# Redesigning a minibinder for an ArsR family regulator

The target is an ArsR family DNA-binding transcriptional regulator from Eubacteriales.

Target sequence: MNTKQLARIHKALSNENRLEIFLSILEYEQKDFEATPDCIMQKIRRNLCIGAPTVSHHLKELSDAGLISTAKDGKYLVATVNKDIIKDLSNEFNFSGMNQ

Starting binder sequence: DEIIKEFLIKMIIFLIDKIKKLKKIIKKLKGKDEKKEKKLEKKAKKLKKLFKILIKALRNAKEEELADIFIKIYEKIKKIFNN

Predicted complex (target, then binder):
């Protein structure tokens, strides 16, 4: 991952609501049960007290930064962590986190 | 401060990747190698616990605590994969 891509990620996560949305998506990714994707979006809207258009805006910002992918599952919007960024960041950590 | 948060986020993503990989391996081993299956389940459980600690740290911990949390979790991850 280059410095331009890393800076884009930092900017995308600098907003408190956007960071919380991303962390909620990460928590959903590691959970080992079949909660529907709309449950996650409804929980995010309730916990942050923001409307669906505001959530959609934040999801677009996260997607544009390459952190998540969005898709429709029927009538529901699904957000998942971007597979490529998971692989790239996971590989970088093995060496960067071990630096001195 | 932004640097340590970046490392915490990278560590969280690393844990997600490893937990997902462990779940796939565990599923393939079900009913075939019970001893290895249980060993990997124990590793996945430990990694999930560390994931929750890191998420909580990003949400709630004082800025001055983040470096200590990172170091402690990093060492625990190393132990999990070296054993």
């Amino acid at each position: 991952m280059n410095t331009k891509q890393l800076a884009r990620i930092h900017k995308a996560l600098s907003n408190e609501n956007r960071l919380e949305i991303f962390l909620s998506i990460l928590e959903y990714e590691q959970k080992d049960f079949e909660a529907t994707p709309d449950c996650i979006m409804q929980k995010i809207r309730r916990n942050l007290c923001i409307g669906a258009p505001t959530v959609s805006h934040h999801l677009k910002e996260l997607s544009d930064a390459g952190l998540i992918s969005t898709a429709k599952d029927g009538k529901y919007l699904v957000a998942t962590v971007n597979k490529d960024i998971i692989k790239d960041l996971s590989n970088e950590f093995n060496f960067s986190g071990m630096n001195q | 401060d932004e640097i340590i948060k970046e490392f915490l986020i990278k560590m969280i993503i690393f844990l997600i990747d490893k937990i997902k990989k462990l779940k796939k391996i565990i599923k393939k081993l079900k009913g075939k190698d019970e001893k290895k299956e249980k060993k990997l389940e124990k590793k996945a459980k430990k990694l999930k616990k560390l994931f929750k600690i890191l998420i909580k740290a990003l949400r709630n911990a004082k800025e001055e605590e983040l470096a200590d949390i990172f170091i402690k979790i990093y060492e625990k991850i190393k132990k999990i994969f070296n054993n």

Every verdict on binding here is computed from the interfaces of predicted structures, and nothing is measured.

## Alanine in place of Lys78

The first mutant puts alanine in place of Lys78 in the binder's third helix, and the modelled interaction gets much stronger. The lysine has no consistent contact with the target, whereas the alanine rests against target Phe95. Binder Phe81 gains a contact with that same ring. Removing a long, charged side chain probably lets Phe95 settle against a more nonpolar stretch of helix. This mutant becomes the best design so far.

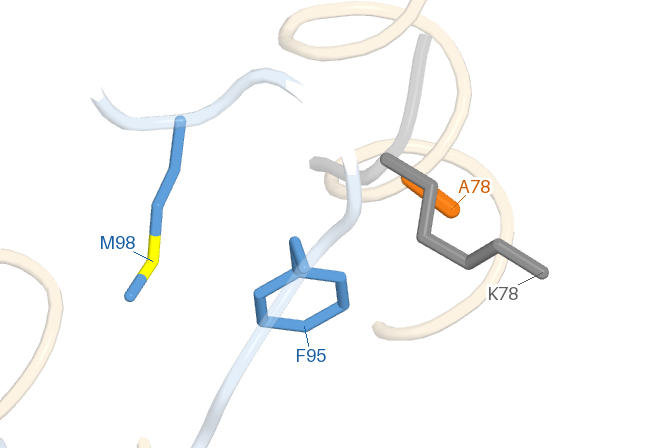
Alanine in place of binder Lys78, with the old side chain in gray, the new one in orange, and target Phe95 and Met98 in blue. Only one of the repeated predictions is pictured each time, with dashes for its possible hydrogen bonds; some don't hold up in repeat predictions, and the text doesn't count them.

## Arginine in place of Tyr74

With arginine in place of Tyr74, one turn earlier in the same binder helix, predicted binding is reduced. The tyrosine lies against target Phe93 and Phe95, but the arginine reaches only Phe95. Binder Ala78 also loses Phe95, and binder Lys10 stops nestling against target Glu92 and Phe93. A flexible, charged side chain seems a poor substitute for a ring beside two phenylalanines, and Tyr74 stays.

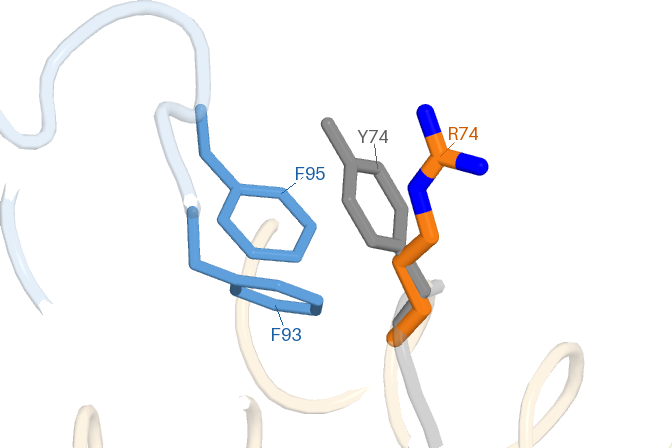
Arginine in place of binder Tyr74, shown with target Phe93 and Phe95.

## Leucine in place of Tyr74

Leucine in place of binder Tyr74 is predicted to be severely damaging. The mutant cannot be placed on the target with confidence, so there are no new contacts to interpret. Nonpolar character alone is apparently not enough here, perhaps because a shorter, branched side chain cannot reproduce the tyrosine's fit against target Phe93 and Phe95. The replacement is dropped.

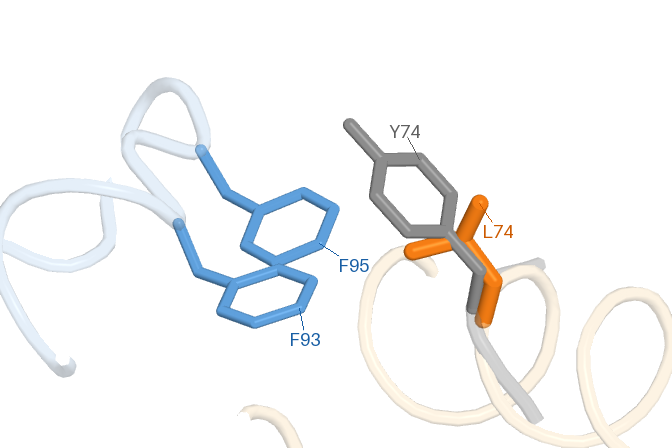
Leucine in place of binder Tyr74, shown with target Phe93 and Phe95.

## Leucine in place of Lys10

A mutant with leucine in place of Lys10, in the binder's first helix, underperforms in silico. The lysine does two jobs: its carbon chain lies along target Leu89, Glu92 and Phe93, while its charged tip forms a salt bridge with Glu92. Leucine keeps Leu89 and Phe93 and adds target Met1, but cannot make the bridge.

Elsewhere, binder Ile9 and Ile13 gain target Phe22, while binder Phe14 and Asp17 lose target Ser90, including the aspartate's hydrogen bond. The lost polar links likely outweigh the new nonpolar contacts. Lys10 is kept.

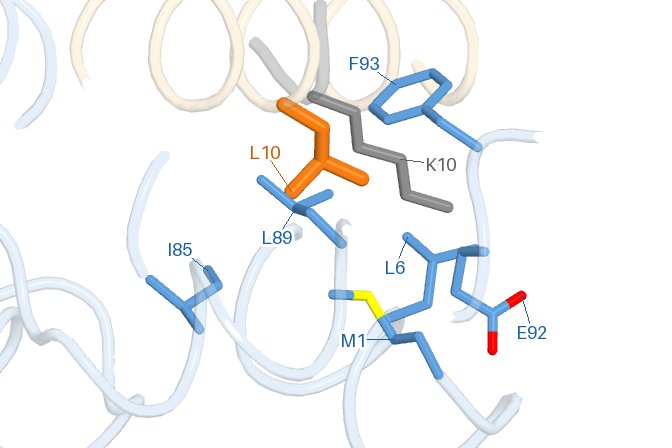
Leucine in place of binder Lys10, with target residues including Met1, Leu89, Glu92 and Phe93.

## Tryptophan in place of Leu58

With tryptophan in place of Leu58, in the binder's second helix, the modelled interaction gets much weaker. The leucine makes a simple nonpolar contact with target Leu23. No reliable bound arrangement emerges for the mutant, so the cause is uncertain, though the large double ring may not fit the available space. The best design so far keeps Leu58.

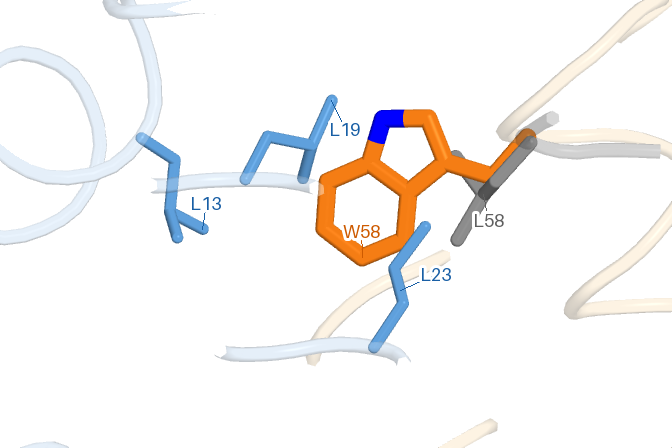
Tryptophan in place of binder Leu58, shown with target Leu13, Leu19 and Leu23.

## Glutamate in place of Lys10

Glutamate in place of binder Lys10 is predicted to be damaging. The new side chain forms a hydrogen bond with target His10, but gives up target Leu89, Phe93 and the salt bridge to Glu92, whose like charge plausibly repels it. Binder Ile13 gains target Phe22, while binder Phe14 loses target Ser90 and binder Phe81 loses target Phe95. The charge reversal is not carried forward.

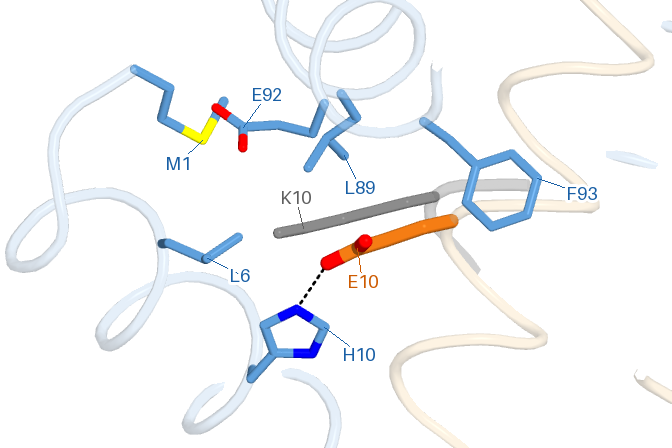
Glutamate in place of binder Lys10, with target residues including His10, Leu89, Glu92 and Phe93.

## Arginine in place of Leu58

Arginine in place of binder Leu58 sharply reduces predicted binding. Where the leucine sits against target Leu23, the arginine only grazes Leu19 and Leu23. Binder Lys10 also loses its close fit against target Glu92, as does binder Phe14 against target Ser90. Taken with the tryptophan result, this suggests that the spot suits a nonpolar side chain of moderate size. Leu58 remains.

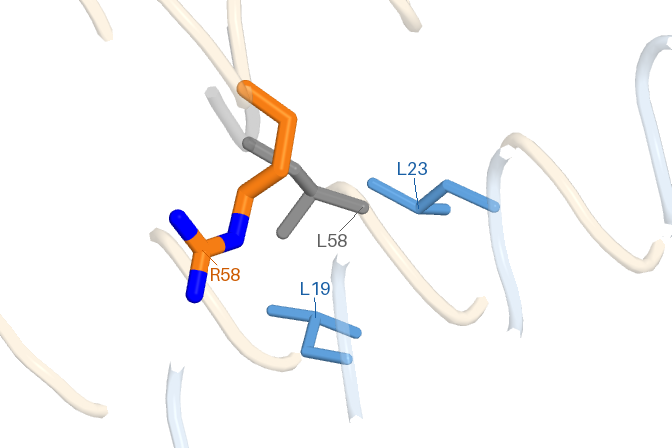
Arginine in place of binder Leu58, shown with target Leu19 and Leu23.

## Leucine in place of Phe81

With leucine in place of Phe81, near the end of the binder's third helix, the modelled interaction gets weaker. The phenylalanine spans Phe95, Gly97 and Met98 in the target's C-terminal loop, and the leucine holds on to Phe95 alone. A broad, flat ring presumably covers this loop in a way that the smaller side chain cannot. Phe81 is retained.

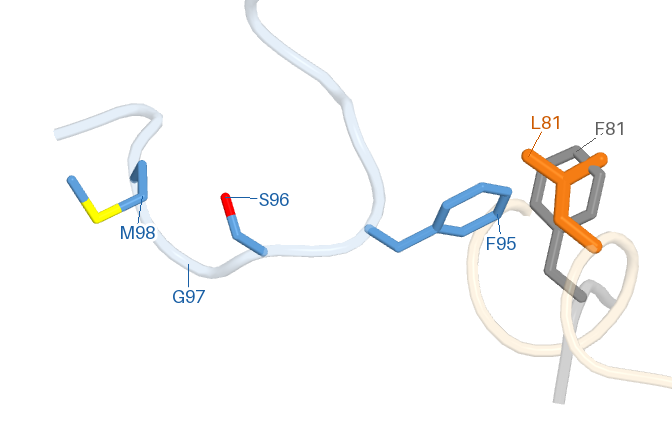
Leucine in place of binder Phe81, shown with target Phe95, Ser96, Gly97 and Met98.

## Tryptophan in place of Lys18

Tryptophan in place of Lys18, in the binder's first helix, is predicted to be tolerated, with no clear gain or loss. The lysine only brushes target Ser90 and Met98, while the tryptophan leans fully against Met98. Rings and methionines often pair well, but this contact may be too peripheral to matter. The best design so far keeps its lysine.

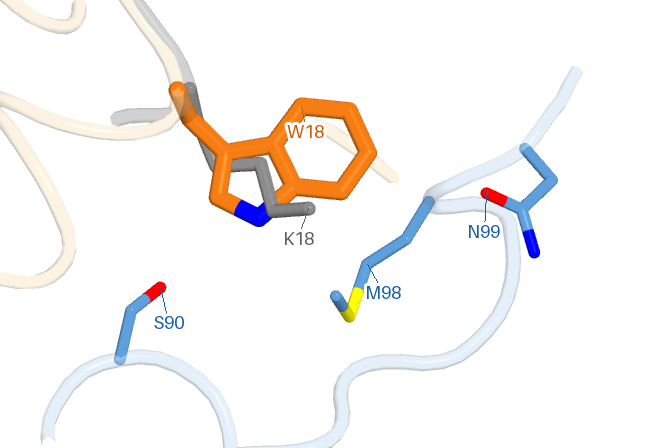
Tryptophan in place of binder Lys18, shown with target Ser90, Met98 and Asn99.

## Tyrosine in place of Phe14

Tyrosine in place of Phe14, in the binder's first helix, underperforms in silico. The ring still meets target Ser90, Phe93 and Phe95, but no longer Met98. Binder Phe81 loses target Phe95 and binder Ile19 loses target Gln30, although binder Ile16 gains target Glu29. Tyrosine adds only a hydroxyl, which may be hard to accommodate among the loop's nonpolar side chains. Phe14 stays.

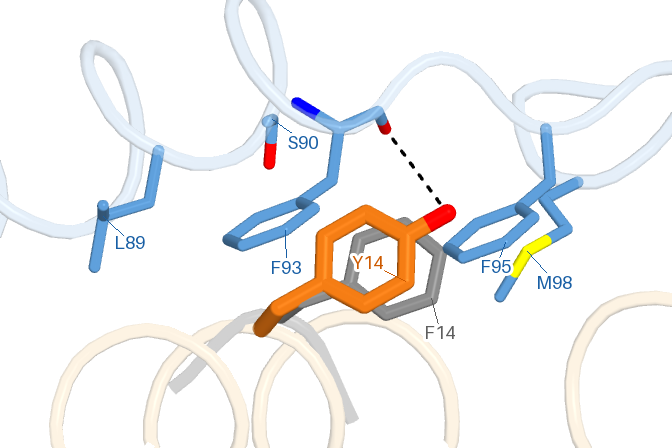
Tyrosine in place of binder Phe14, shown with target Leu89, Ser90, Phe93, Phe95 and Met98.

## Serine in place of Tyr74

Putting serine in place of binder Tyr74 reduces predicted binding. The short, polar side chain loses target Phe93 and only skims Phe95, and binder Phe81 loses its contact with Phe95 too. All the replacements tried here point to a need for the tyrosine's ring, though the contacts do not explain why serine costs less than leucine. The tyrosine is kept.

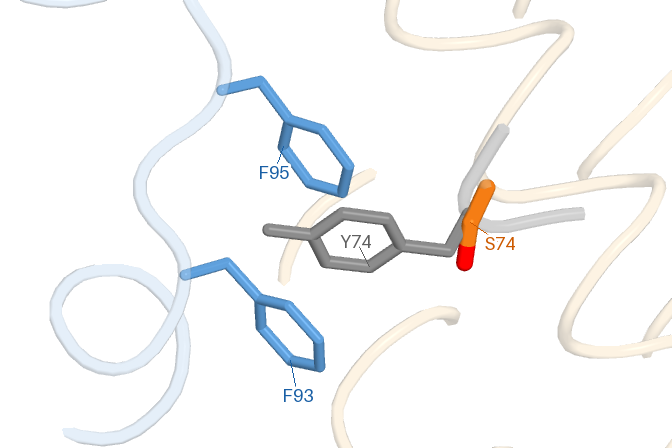
Serine in place of binder Tyr74, shown with target Phe93 and Phe95.

## Leucine in place of Glu6

Leucine in place of Glu6, early in the binder's first helix, is predicted to be advantageous. The glutamate touches target His10 and forms a hydrogen bond with it. The leucine gives up that bond, stays against His10 and also reaches the target's own Leu6. Covering this nonpolar surface is probably worth more than a hydrogen bond that water could also supply. The best design so far now carries both Leu6 and Ala78.

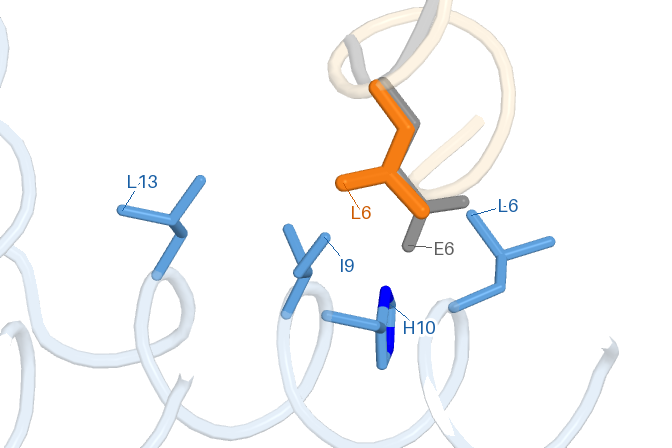
Leucine in place of binder Glu6, shown with target Leu6, Ile9, His10 and Leu13.

## Phenylalanine in place of Lys10

On this updated binder, phenylalanine in place of Lys10 makes the modelled interaction weaker. The ring keeps target Leu89 and Phe93 and adds target Leu6 and Ile9. Binder Ile9 and Ile13 gain target Phe22, and binder Lys23 gains a hydrogen bond to the backbone of target Gln30.

However, the salt bridge to target Glu92 disappears, and binder Phe14 and Asp17 part from target Ser90. Every replacement tried at position 10 loses both the bridge and the Phe14 contact with Ser90, suggesting that the lysine helps hold the helix in position. It stays.

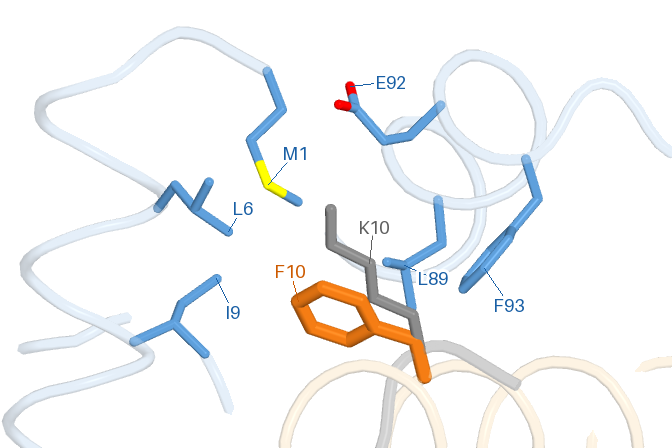
Phenylalanine in place of binder Lys10, with target residues including Leu6, Ile9, Leu89, Glu92 and Phe93.

## Leucine in place of Phe81, with binder Leu6 present

Leucine in place of binder Phe81 again underperforms in silico, this time against the design carrying Leu6. As before, it keeps target Phe95 but loses Gly97 and Met98. Binder Phe14 now loses Met98 as well, and binder Leu6 separates from target Leu6. The repeat supports the idea that the target's loop needs the broader ring, and Phe81 remains.

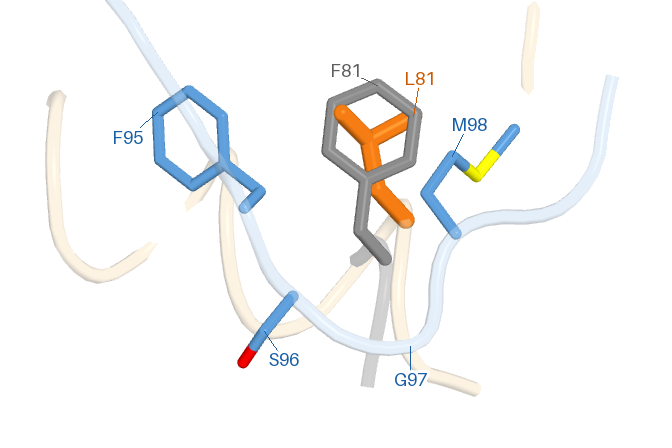
Leucine in place of binder Phe81, drawn with target Phe95, Ser96, Gly97 and Met98.

## Glutamine in place of Lys18

With glutamine in place of binder Lys18, predicted binding is essentially unchanged. The lysine makes only glancing contact with target Ser90, Met98 and Asn99, and the glutamine just brushes Met98. Binder Ile16 loses target Gln30 at no evident cost. Since charged, neutral polar and aromatic side chains fare alike, position 18 appears to contribute little. The replacement is not adopted.

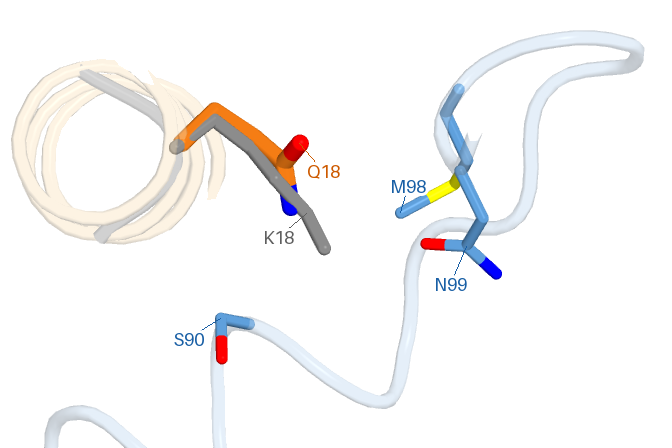
Glutamine in place of binder Lys18, shown with target Ser90, Met98 and Asn99.

## Leucine in place of Ile16

With leucine in place of Ile16, in the binder's first helix, predicted binding is improved. The side chain trades target Leu26 for Glu29 while staying against Gln30. Binder Lys48 now also meets Gln30, binder Lys23 forms a hydrogen bond with its backbone, and binder Ile13 gains target Phe22. In return, binder Ile19 loses target Gln30 and binder Phe70 loses target Phe93.

Moving the side chain's branch point may seat the binder better, and leucine generally favors helices, but no single contact clearly explains the gain. Leu16 joins Leu6 and Ala78 in the best design so far.

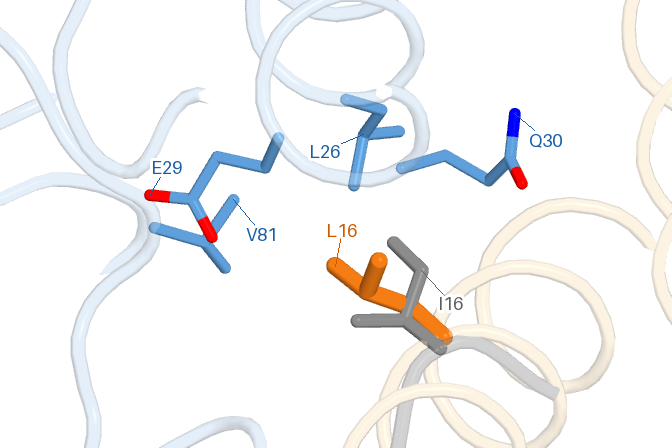
Leucine in place of binder Ile16, shown with target Leu26, Glu29, Gln30 and Val81.

## Tyrosine in place of Ala78

The mutant with tyrosine in place of binder Ala78 underperforms by a wide margin in silico. The alanine sits against target Phe95, while the mutant's position on the target is too uncertain for contacts to be assigned. Both lysine and tyrosine fare far worse than alanine here, so a likely reading is that Phe95 needs the room a small side chain leaves. Ala78 is retained.

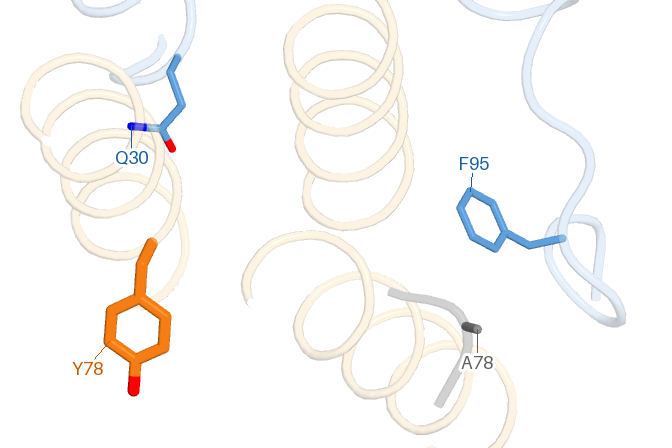
Tyrosine in place of binder Ala78, laid onto the earlier design's pose and shown with target Gln30 and Phe95.

## Glycine in place of Lys20

Glycine in place of Lys20, in the binder's first helix, leaves predicted binding about the same. The lysine lies against target Glu29 and forms a salt bridge with it, whereas the glycine makes no lasting contact. The contacts do not explain this tolerance, although salt bridges exposed to water often contribute little. The best design so far keeps Lys20.

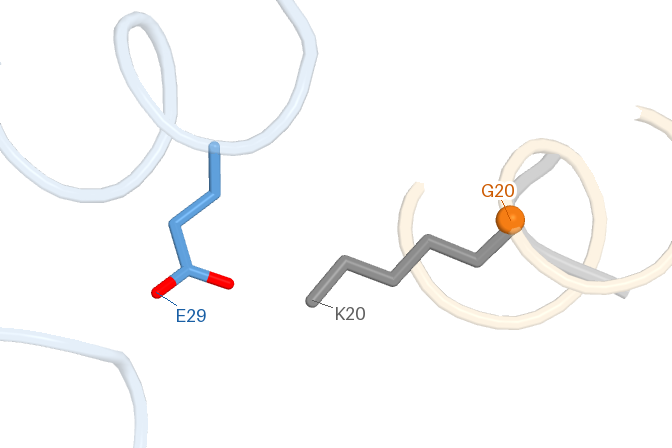
Glycine in place of binder Lys20, shown with target Glu29.

## The final design

The best design overall has leucine in place of Glu6, leucine in place of Ile16 and alanine in place of Lys78. Its interface is predicted with confidence, and its modelled interaction is much stronger than that of the starting binder.

Final binder sequence: DEIIKLFLIKMIIFLLDKIKKLKKIIKKLKGKDEKKEKKLEKKAKKLKKLFKILIKALRNAKEEELADIFIKIYEKIAKIFNN

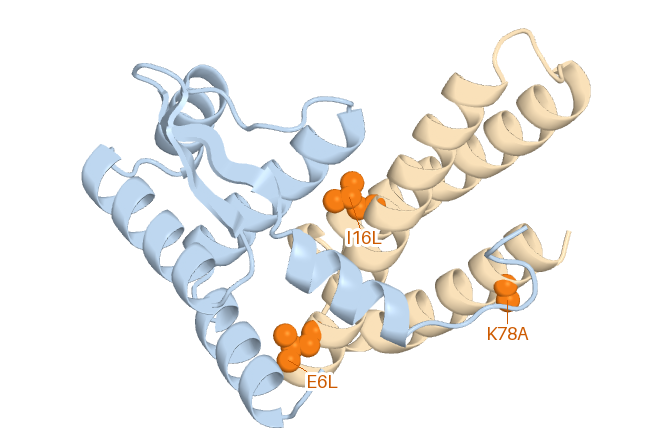
The whole final complex, with the target in pale blue, the binder in pale orange and the side chains that differ from the start as orange spheres.

## What this target wants from a binder

The predictions favor aromatic rings around the target loop that carries Phe93, Phe95 and Met98. Binder Phe14, Tyr74 and Phe81 supply them, and a small alanine at position 78 appears to leave room for target Phe95. Leucine is favored at binder position 6 against target Leu6 and His10, at 16 against target Glu29 and Gln30, and at 58 against target Leu23.

Salt bridges are not all equal in these models. Binder Lys10, which pairs with target Glu92 while lying along Leu89 and Phe93, beats every alternative tried. Binder Lys20 can give up its bridge with little predicted effect, and position 18 is similarly permissive.

The predictions argue against bulk at binder position 78, tryptophan or arginine at 58, removing the ring at 74 or 81, adding a hydroxyl at 14, and trading the lysine at 10 for a nonpolar or acidic side chain.